Client: The target is a putative pterin-4-alpha-carbinolamine dehydratase from Pseudomonadota: MSTALSEKTCSACRGGVPSLDTDEAGKLLAEVPEWQLNDDATLLSREFRFDNFRQAMTFAGQVGELAEEQGHHPVITFGWGFCRIETQTRKIHGLHENDFILAAKIDELLN

The starting binder is a 120-residue nanobody: EVQLVESGGGVVQPGGSLRLSCAASGFKFHLYIMSWVRQAPGKGPEWVSSIDDVFNTILYADSVKGRFTISRDNSKNTLYLQMNSLRPEDTALYYCAKEVLGKKEKFDYSSQGTLVTVSS

This is the structural model for those sequences.
């Protein structure tokens, strides 16, 4: 039995390890199905919708605090009624399991 | 499962003080805005105060400003409400609530609550 992504903890990623390929990323994407991969599977993103700026800003803060705790940091963009989260692992120029772990934890903030 | 357990209520005279506690479990407490809500006999729920540690924002209903102080201890997963200069109109069942963003519904995180009665 595998551990759910949201229950895992992000770990340090050494440079020089290969990023996930499209097949590997696709399998992990199935566990966070509301998230999207870019064309070459090097970026994982999701846009969250809210009623106003205050809600978007509050959500961005929750994501930021979670990212600090995990030691894995996304780009967070928010404005009136939306917050978009983009995650990747720059050291390996693509995606790592950490990106999907963070995504799953972000999804749980709304539970 | 999310669990919220309030305590610290009681009967006090006008002008008195009480400190309420809310023990939380089942979620990452420190990430969430937490609120106190009260319901007086025969009335609907009334928001009292909210605290957000991420942006260090504390808000109070006008009816309690200057008299009530909300606080939290993230190491103990506990929310507090210090209530001073209590008035008969503060008589109510007090309960805490976890705020969930992105939902359009009223959340009823009904726990047992803790009863505060202010009377001579």
């Amino acid at each position: 039995m595998s551990t759910a992504l949201s229950e895992k903890t992000c770990s340090a990623c050494r440079g020089g390890v290969p990023s996930l390929d499209t097949d590997e990323a696709g399998k992990l994407l199935a566990e966070v199905p509301e998230w999207q991969l870019n064309d070459d599977a090097t970026l994982l993103s999701r846009e969250f919708r809210f009623d106003n700026f205050r809600q978007a800003m509050t959500f961005a803060g929750q994501v930021g605090e979670l990212a600090e705790e995990q030691g894995h940091h996304p780009v967070i963009t928010f404005g009136w009624g939306f917050c978009r989260i983009e995650t990747q692992t720059r050291k390996i120029h693509g995606l790592h399991e950490n990106d999907f772990i963070l995504a799953a934890k972000i999804d749980e903030l709304l539970n | 499962e999310v669990q919220l357990v309030e305590s610290g209520g009681g009967v006090v005279q006008p002008g008195g003080s009480l400190r309420l506690s809310c023990a939380a479990s089942g979620f990452k407490f420190h990430l969430y805005i937490m609120s106190w809500v009260r319901q007086a006999p025969g009335k609907g729920p009334e928001w009292v105060s909210s605290i957000d540690d991420v942006f260090n924002t504390i808000l109070y209903a006008d009816s309690v400003k200057g008299r009530f102080t909300i606080s939290r201890d993230n190491s103990k997963n506990t929310l507090y409400l210090q209530m001073n200069s209590l008035r008969p109109e503060d008589t109510a069942l007090y309960y805490c609530a976890k705020e969930v963003l992105g939902k359009k519904e009223k959340f009823d995180y009904s726990s047992q609550g803790t009863l505060v009665t202010v009377s001579s």

Where does it sit?

Consultant: On a mostly helical surface formed by the target's Gln55 to Glu69 and its C-terminal end. That surface mixes nonpolar residues, such as Met57, Phe59 and Leu109, with polar ones, such as Gln62, Glu65 and Glu69. Numbering runs sequentially along each chain and follows no antibody scheme. All the structures and outcomes here are computed predictions, and real binding may differ.

Client: With the starting design as the template, what does K28T do?

Consultant: The binder's Lys28 lies near another positive charge, the target's Lys105. The change is predicted to be neutral, so the template stays. Thr28 makes no stable contact, and any repulsion it relieves seems to matter little in this setting.

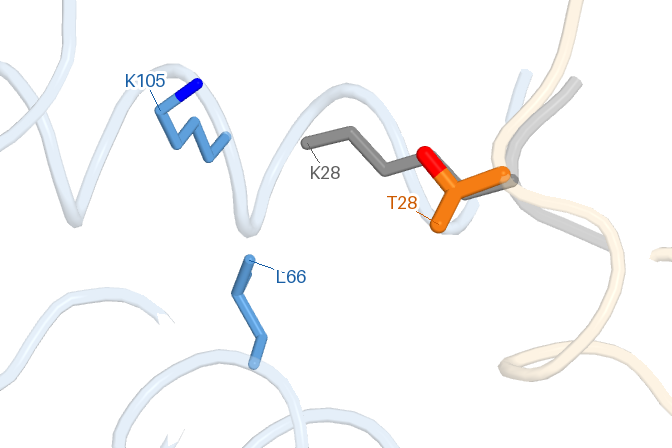
K28T beside the target's Leu66 and Lys105, with the old side chain in gray, the new one in orange and target residues in blue. The close-ups each come from a single predicted structure, whose polar contacts are dashed; the discussion ignores those that don't recur across predictions.

Client: What about D52K?

Consultant: The binder's Asp52 has no consistent partner on the target. The change is predicted to be strongly deleterious, and the nanobody can no longer be placed reliably. The contacts don't explain this, though a longer side chain of opposite charge might disturb the binding loop.

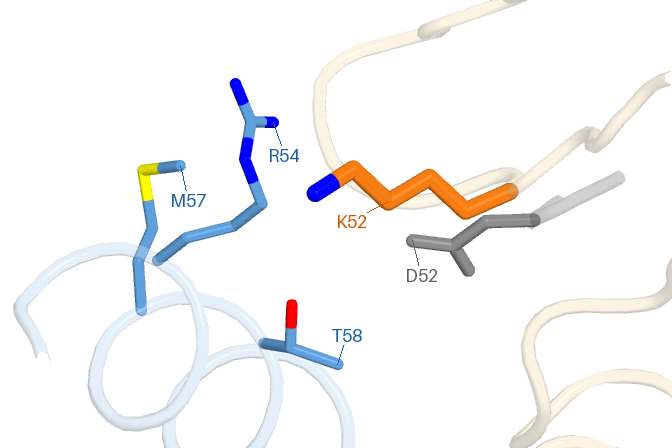
D52K with the target's Arg54, Met57 and Thr58.

Client: And Y32I?

Consultant: The binder's Tyr32 rests against the target's Leu109 and hydrogen-bonds to its backbone. This change is predicted to be beneficial, and it enters the template. Ile32 only grazes the target's Gln62 and Leu109, while the binder's Ile33 loses its contact with the target's Thr58. No new interaction accounts for the gain; perhaps the smaller side chain lets its neighbours settle more comfortably.

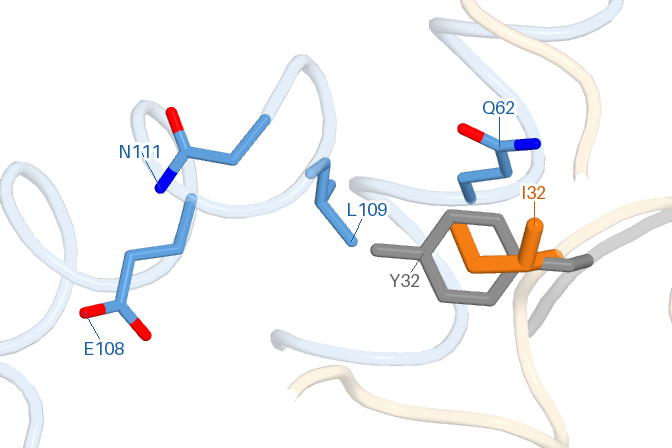
Y32I among the target's Gln62, Glu108, Leu109 and Asn111.

Client: On the template carrying Ile32, how does F55T fare?

Consultant: The binder's Phe55 lies against the target's Met57 and Gly61. Threonine is predicted to be strongly deleterious, leaving no dependable binding arrangement. Glycine exposes a flat patch of helix that a ring can cover, and threonine is probably too short to do so.

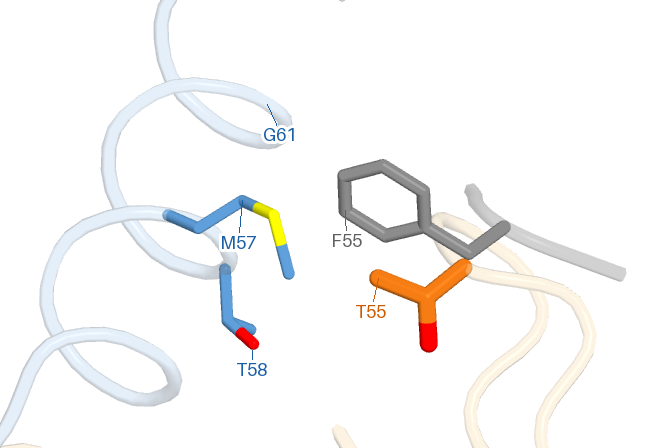
F55T opposite the target's Met57, Thr58 and Gly61.

Client: And F55I at the same position?

Consultant: It replaces the same ring over the target's Met57 and Gly61, and is also predicted to be strongly deleterious. Ile55 merely brushes the target's Arg54. Being hydrophobic appears insufficient here, which suggests that the ring's shape or reach matters.

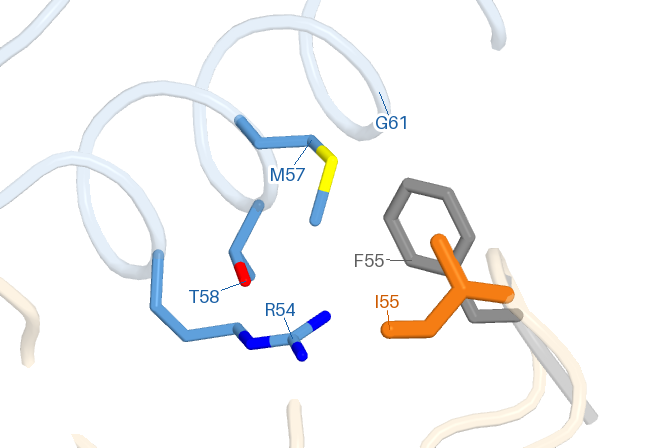
F55I with the target's Arg54, Met57, Thr58 and Gly61.

Client: What happens next door, with N56D?

Consultant: The binder's Asn56 makes no lasting contact with the target. The prediction is neutral, and the template keeps asparagine. Asp56 finds no partner either, which may be why its charge is tolerated. The binder's Phe55 loses contact with the target's Met57 at no evident cost.

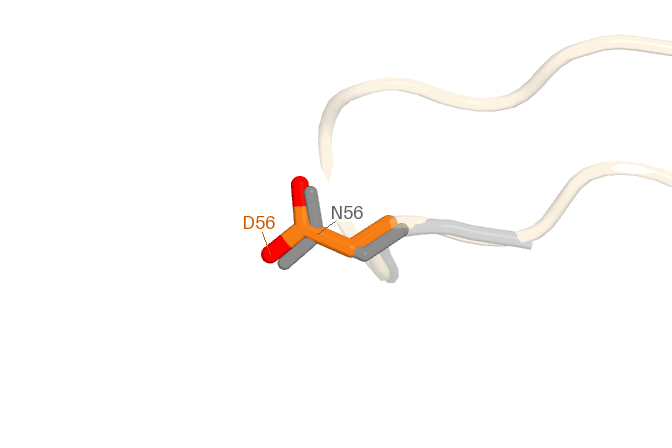
N56D, with no target residue near enough to be drawn.

Client: How about H30L?

Consultant: The binder's His30 leans on the target's Glu69 and forms a hydrogen bond with it. Leucine is predicted to be strongly deleterious, and the complex becomes uncertain. Its side chain cannot donate a hydrogen bond, so it probably leaves that carboxylate without a polar partner.

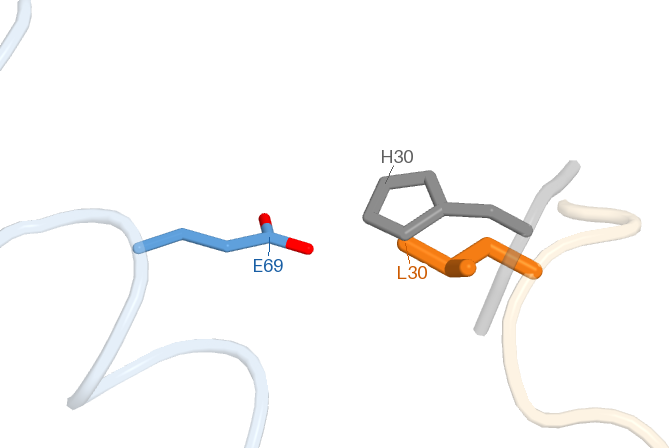
H30L next to the target's Glu69.

Client: What does L31Q do?

Consultant: The binder's Leu31 nestles among the target's Glu65, Leu66 and Leu109, with a backbone hydrogen bond to Gln62. A strongly deleterious effect is predicted, with no convincing placement on the target. Glutamine could in principle keep a backbone bond, so the likelier problem is a polar amide set against two target leucines.

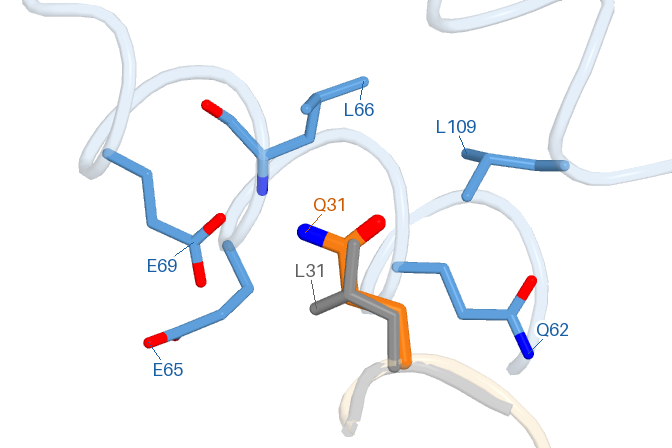
L31Q laid onto the earlier design's pose, with the target's Gln62, Glu65, Leu66, Glu69 and Leu109.

Client: Back at position 30, what about H30R?

Consultant: The template's histidine touches and hydrogen-bonds to the target's Glu69. Arginine is predicted to be deleterious, though less so than leucine, and is not kept. The binder's Arg30 and Lys28 both form salt bridges with Glu69, and Lys28 is no longer near the target's Lys105. The binder's Val54 and Val100 gain contacts with the target's Gln62 and Leu110, respectively, but its Phe55 comes off Gly61 on the target helix. The longer side chain may shift the nanobody at a cost the salt bridges cannot repay.

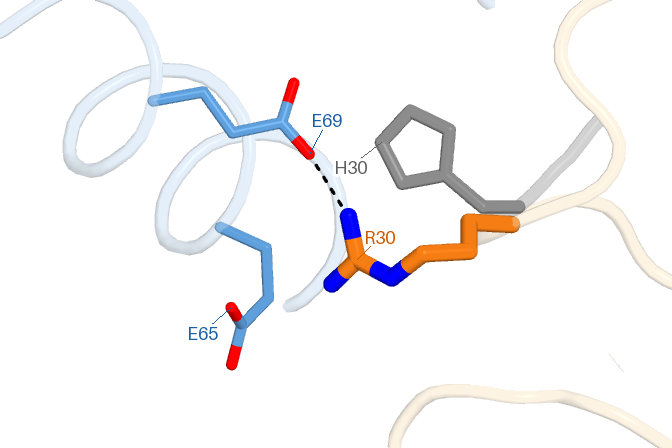
H30R with the target's Glu65 and Glu69.

Client: How does L101I compare with the template?

Consultant: The binder's Leu101 sits against the target's Phe50, Gln55, Thr58 and Phe59. The swap is predicted to be neutral, so leucine stays. Ile101 touches the same residues, suggesting that this partly aromatic patch accepts either shape of a similarly sized hydrophobic group.

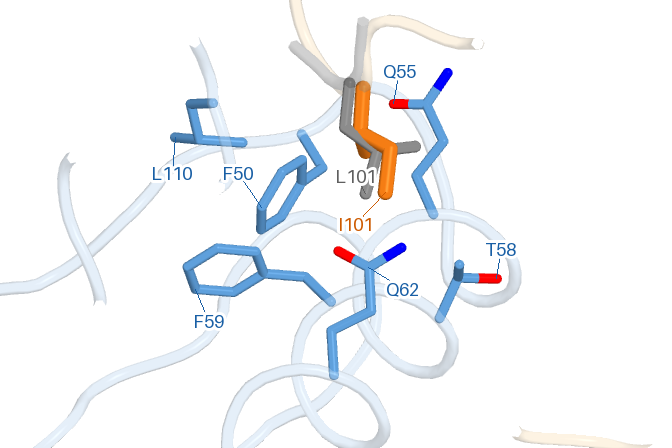
L101I among the target's Phe50, Gln55, Thr58 and Phe59.

Client: And V100I?

Consultant: The binder's Val100 makes only glancing contact with the target's Leu110 and Asn111. This round is predicted to be neutral too, leaving the template unchanged. Ile100 just skims Leu110, so the extra carbon apparently finds little to fill.

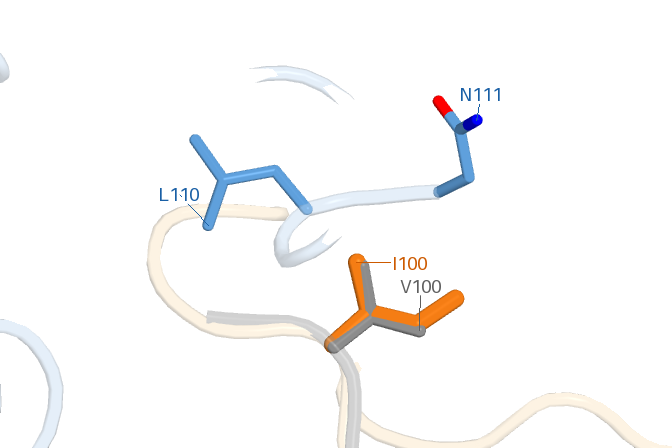
V100I near the target's Leu110 and Asn111.

Client: What about L101D?

Consultant: It replaces the leucine lying on the target's Phe50, Gln55, Thr58 and Phe59. Aspartate is predicted to be strongly deleterious, and no well-defined complex emerges. Burying a carboxylate beside phenylalanines would strip it of water with little in return, which is the probable cause.

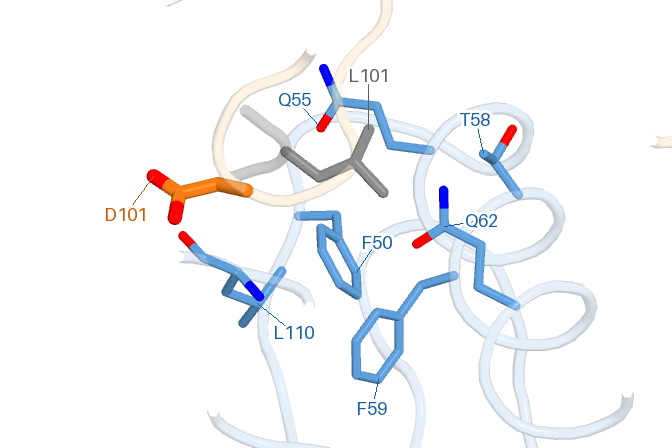
L101D laid onto the earlier design's pose, with the target's Phe50, Gln55, Thr58 and Phe59.

Client: Returning to the binder's Phe55, what does F55N do?

Consultant: The ring covers the target's Met57 and Gly61 in the template. The prediction for asparagine is strongly deleterious, with the nanobody's position unresolved. A small polar amide is presumably a poor substitute for a broad nonpolar face.

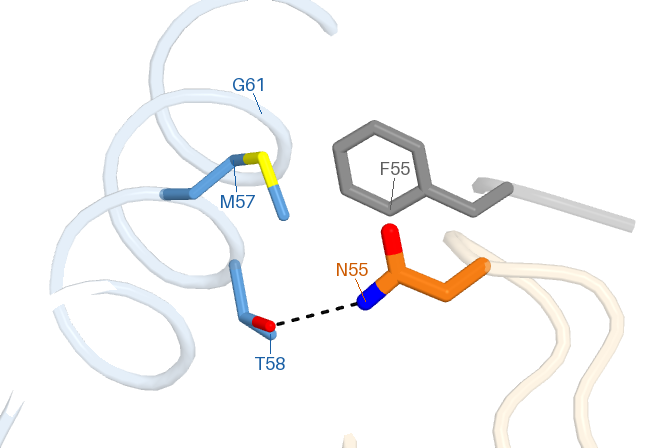
F55N beside the target's Met57, Thr58 and Gly61.

Client: And F55S?

Consultant: The same contacts with the target's Met57 and Gly61 are involved. Serine is likewise predicted to be strongly deleterious and gives no reliable placement. Like threonine, isoleucine and asparagine, it probably lacks the surface to cover this part of the helix.

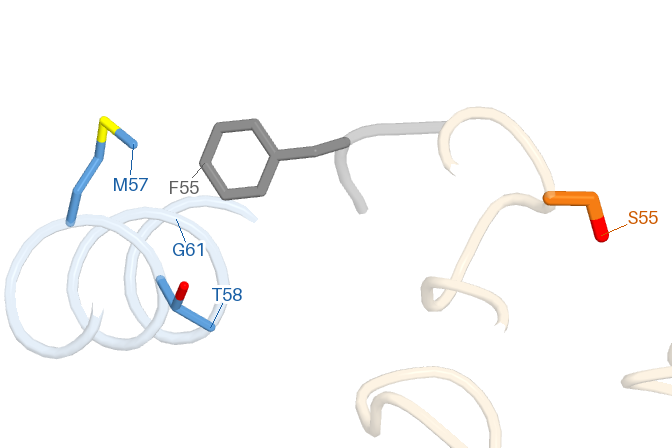
F55S laid onto the earlier design's pose, with the target's Met57, Thr58 and Gly61.

Client: How does K98Y fare?

Consultant: The binder's Lys98 hydrogen-bonds to the backbone of Asn111, the target's last residue. Tyrosine is predicted to be strongly deleterious, leaving the binding arrangement in doubt. A flexible, positive side chain may suit the negatively charged chain end in a way a rigid ring cannot. So far, only Y32I is carried forward.

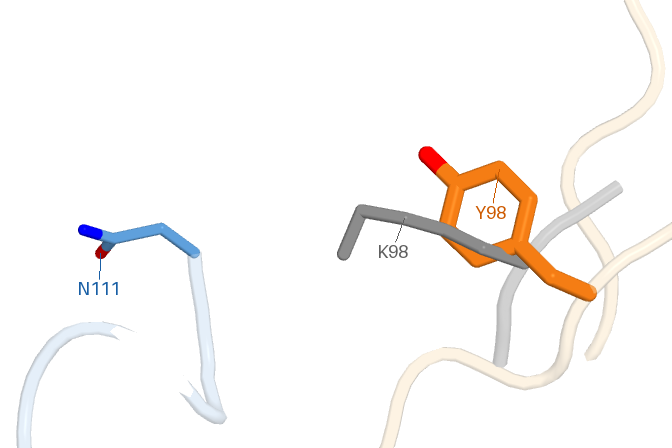
K98Y next to the target's Asn111.

Client: What does K28T do now that the template has Ile32?

Consultant: The binder's Lys28 is still close to the target's Lys105. This time the change is predicted to be beneficial, and it joins the template. Thr28 removes the pairing of like charges but again has no stable contact. Since the same change is neutral with Tyr32, relief of that repulsion may count only in some backgrounds; the contacts don't show why.

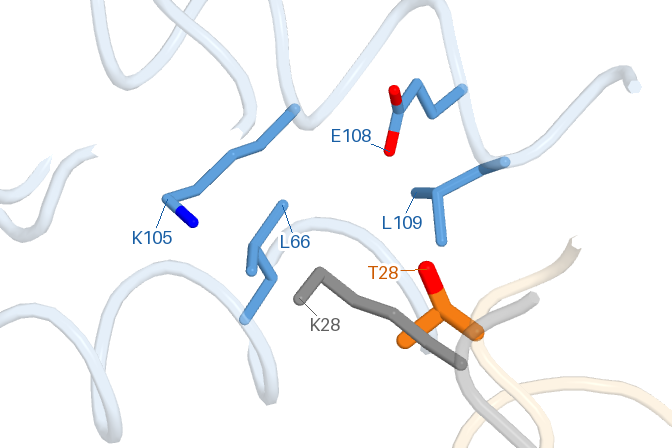
K28T with the target's Leu66, Lys105, Glu108 and Leu109.

Client: On the K28T/Y32I template, what about L101S?

Consultant: The binder's Leu101 still rests on the target's Phe50, Gln55, Thr58 and Phe59. Serine is predicted to be strongly deleterious. It makes only faint contact with the target's Phe50, Phe59, Gln62 and Leu110, and is probably too small and polar for a space that leucine and isoleucine both fill.

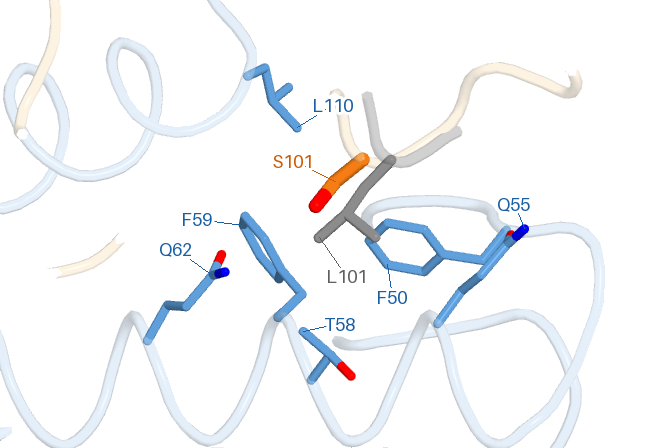
L101S among the target's Phe50, Gln55, Thr58, Phe59, Gln62 and Leu110.

Client: And V100N?

Consultant: In this template, the binder's Val100 has no persistent contact with the target. Asparagine is predicted to be beneficial and is carried forward. Asn100 lightly touches the target's Asn111, and the binder's Thr28 now settles against the target's Leu109. A polar group may suit this edge better than valine or isoleucine, or the gain may come indirectly from a small shift in fit.

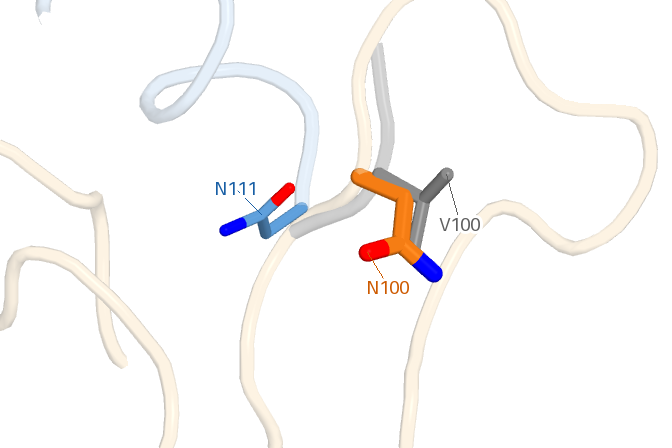
V100N beside the target's Asn111.

Client: Which design is best overall?

Consultant: The one carrying K28T/Y32I/V100N, a combination predicted to be strongly beneficial relative to the start: EVQLVESGGGVVQPGGSLRLSCAASGFTFHLIIMSWVRQAPGKGPEWVSSIDDVFNTILYADSVKGRFTISRDNSKNTLYLQMNSLRPEDTALYYCAKENLGKKEKFDYSSQGTLVTVSS

Its interface is modelled with confidence.

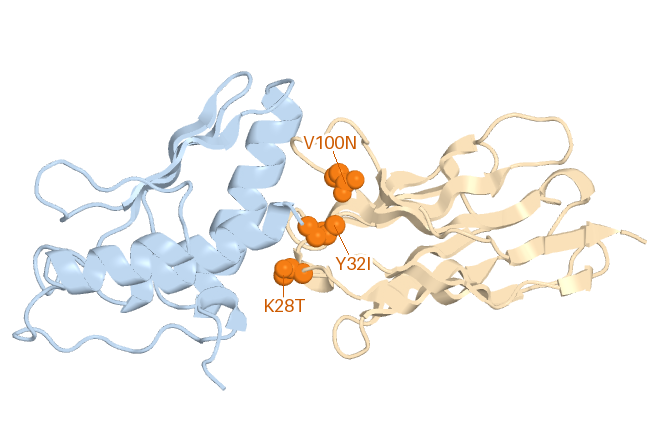
The whole final complex, with the target in pale blue, the binder in pale orange and the side chains that differ from the start as orange spheres.

Client: So what does this target want from a binder?

Consultant: The predictions favor nonpolar anchors on its helices. The binder's Leu31 fits against the target's Glu65, Leu66 and Leu109, with a backbone hydrogen bond to Gln62. Binder position 55 favors the phenylalanine ring over the target's Gly61, and the neighbouring binder residue, Val54, meets the target's Gly61, Gln62 and Glu65. Binder position 101 takes leucine or isoleucine against the target's Phe50, Gln55, Thr58 and Phe59.

Polar contacts surround those anchors. The binder's His30 pairs with the target's Glu69, and its Lys98 with the backbone of the target's Asn111. Its Lys106 also forms a salt bridge with the target's Asp51, though no round tests that pair. At the lightly engaged binder positions, the predictions favor Ile32, with Thr28 and then Asn100 added on that background.

In the binder, they argue against polar replacements for Leu31 or Leu101, smaller nonaromatic residues at 55, leucine or arginine at 30, tyrosine at 98 and lysine at 52. Overall, they favor keeping the anchors' chemistry and adjusting the residues around them.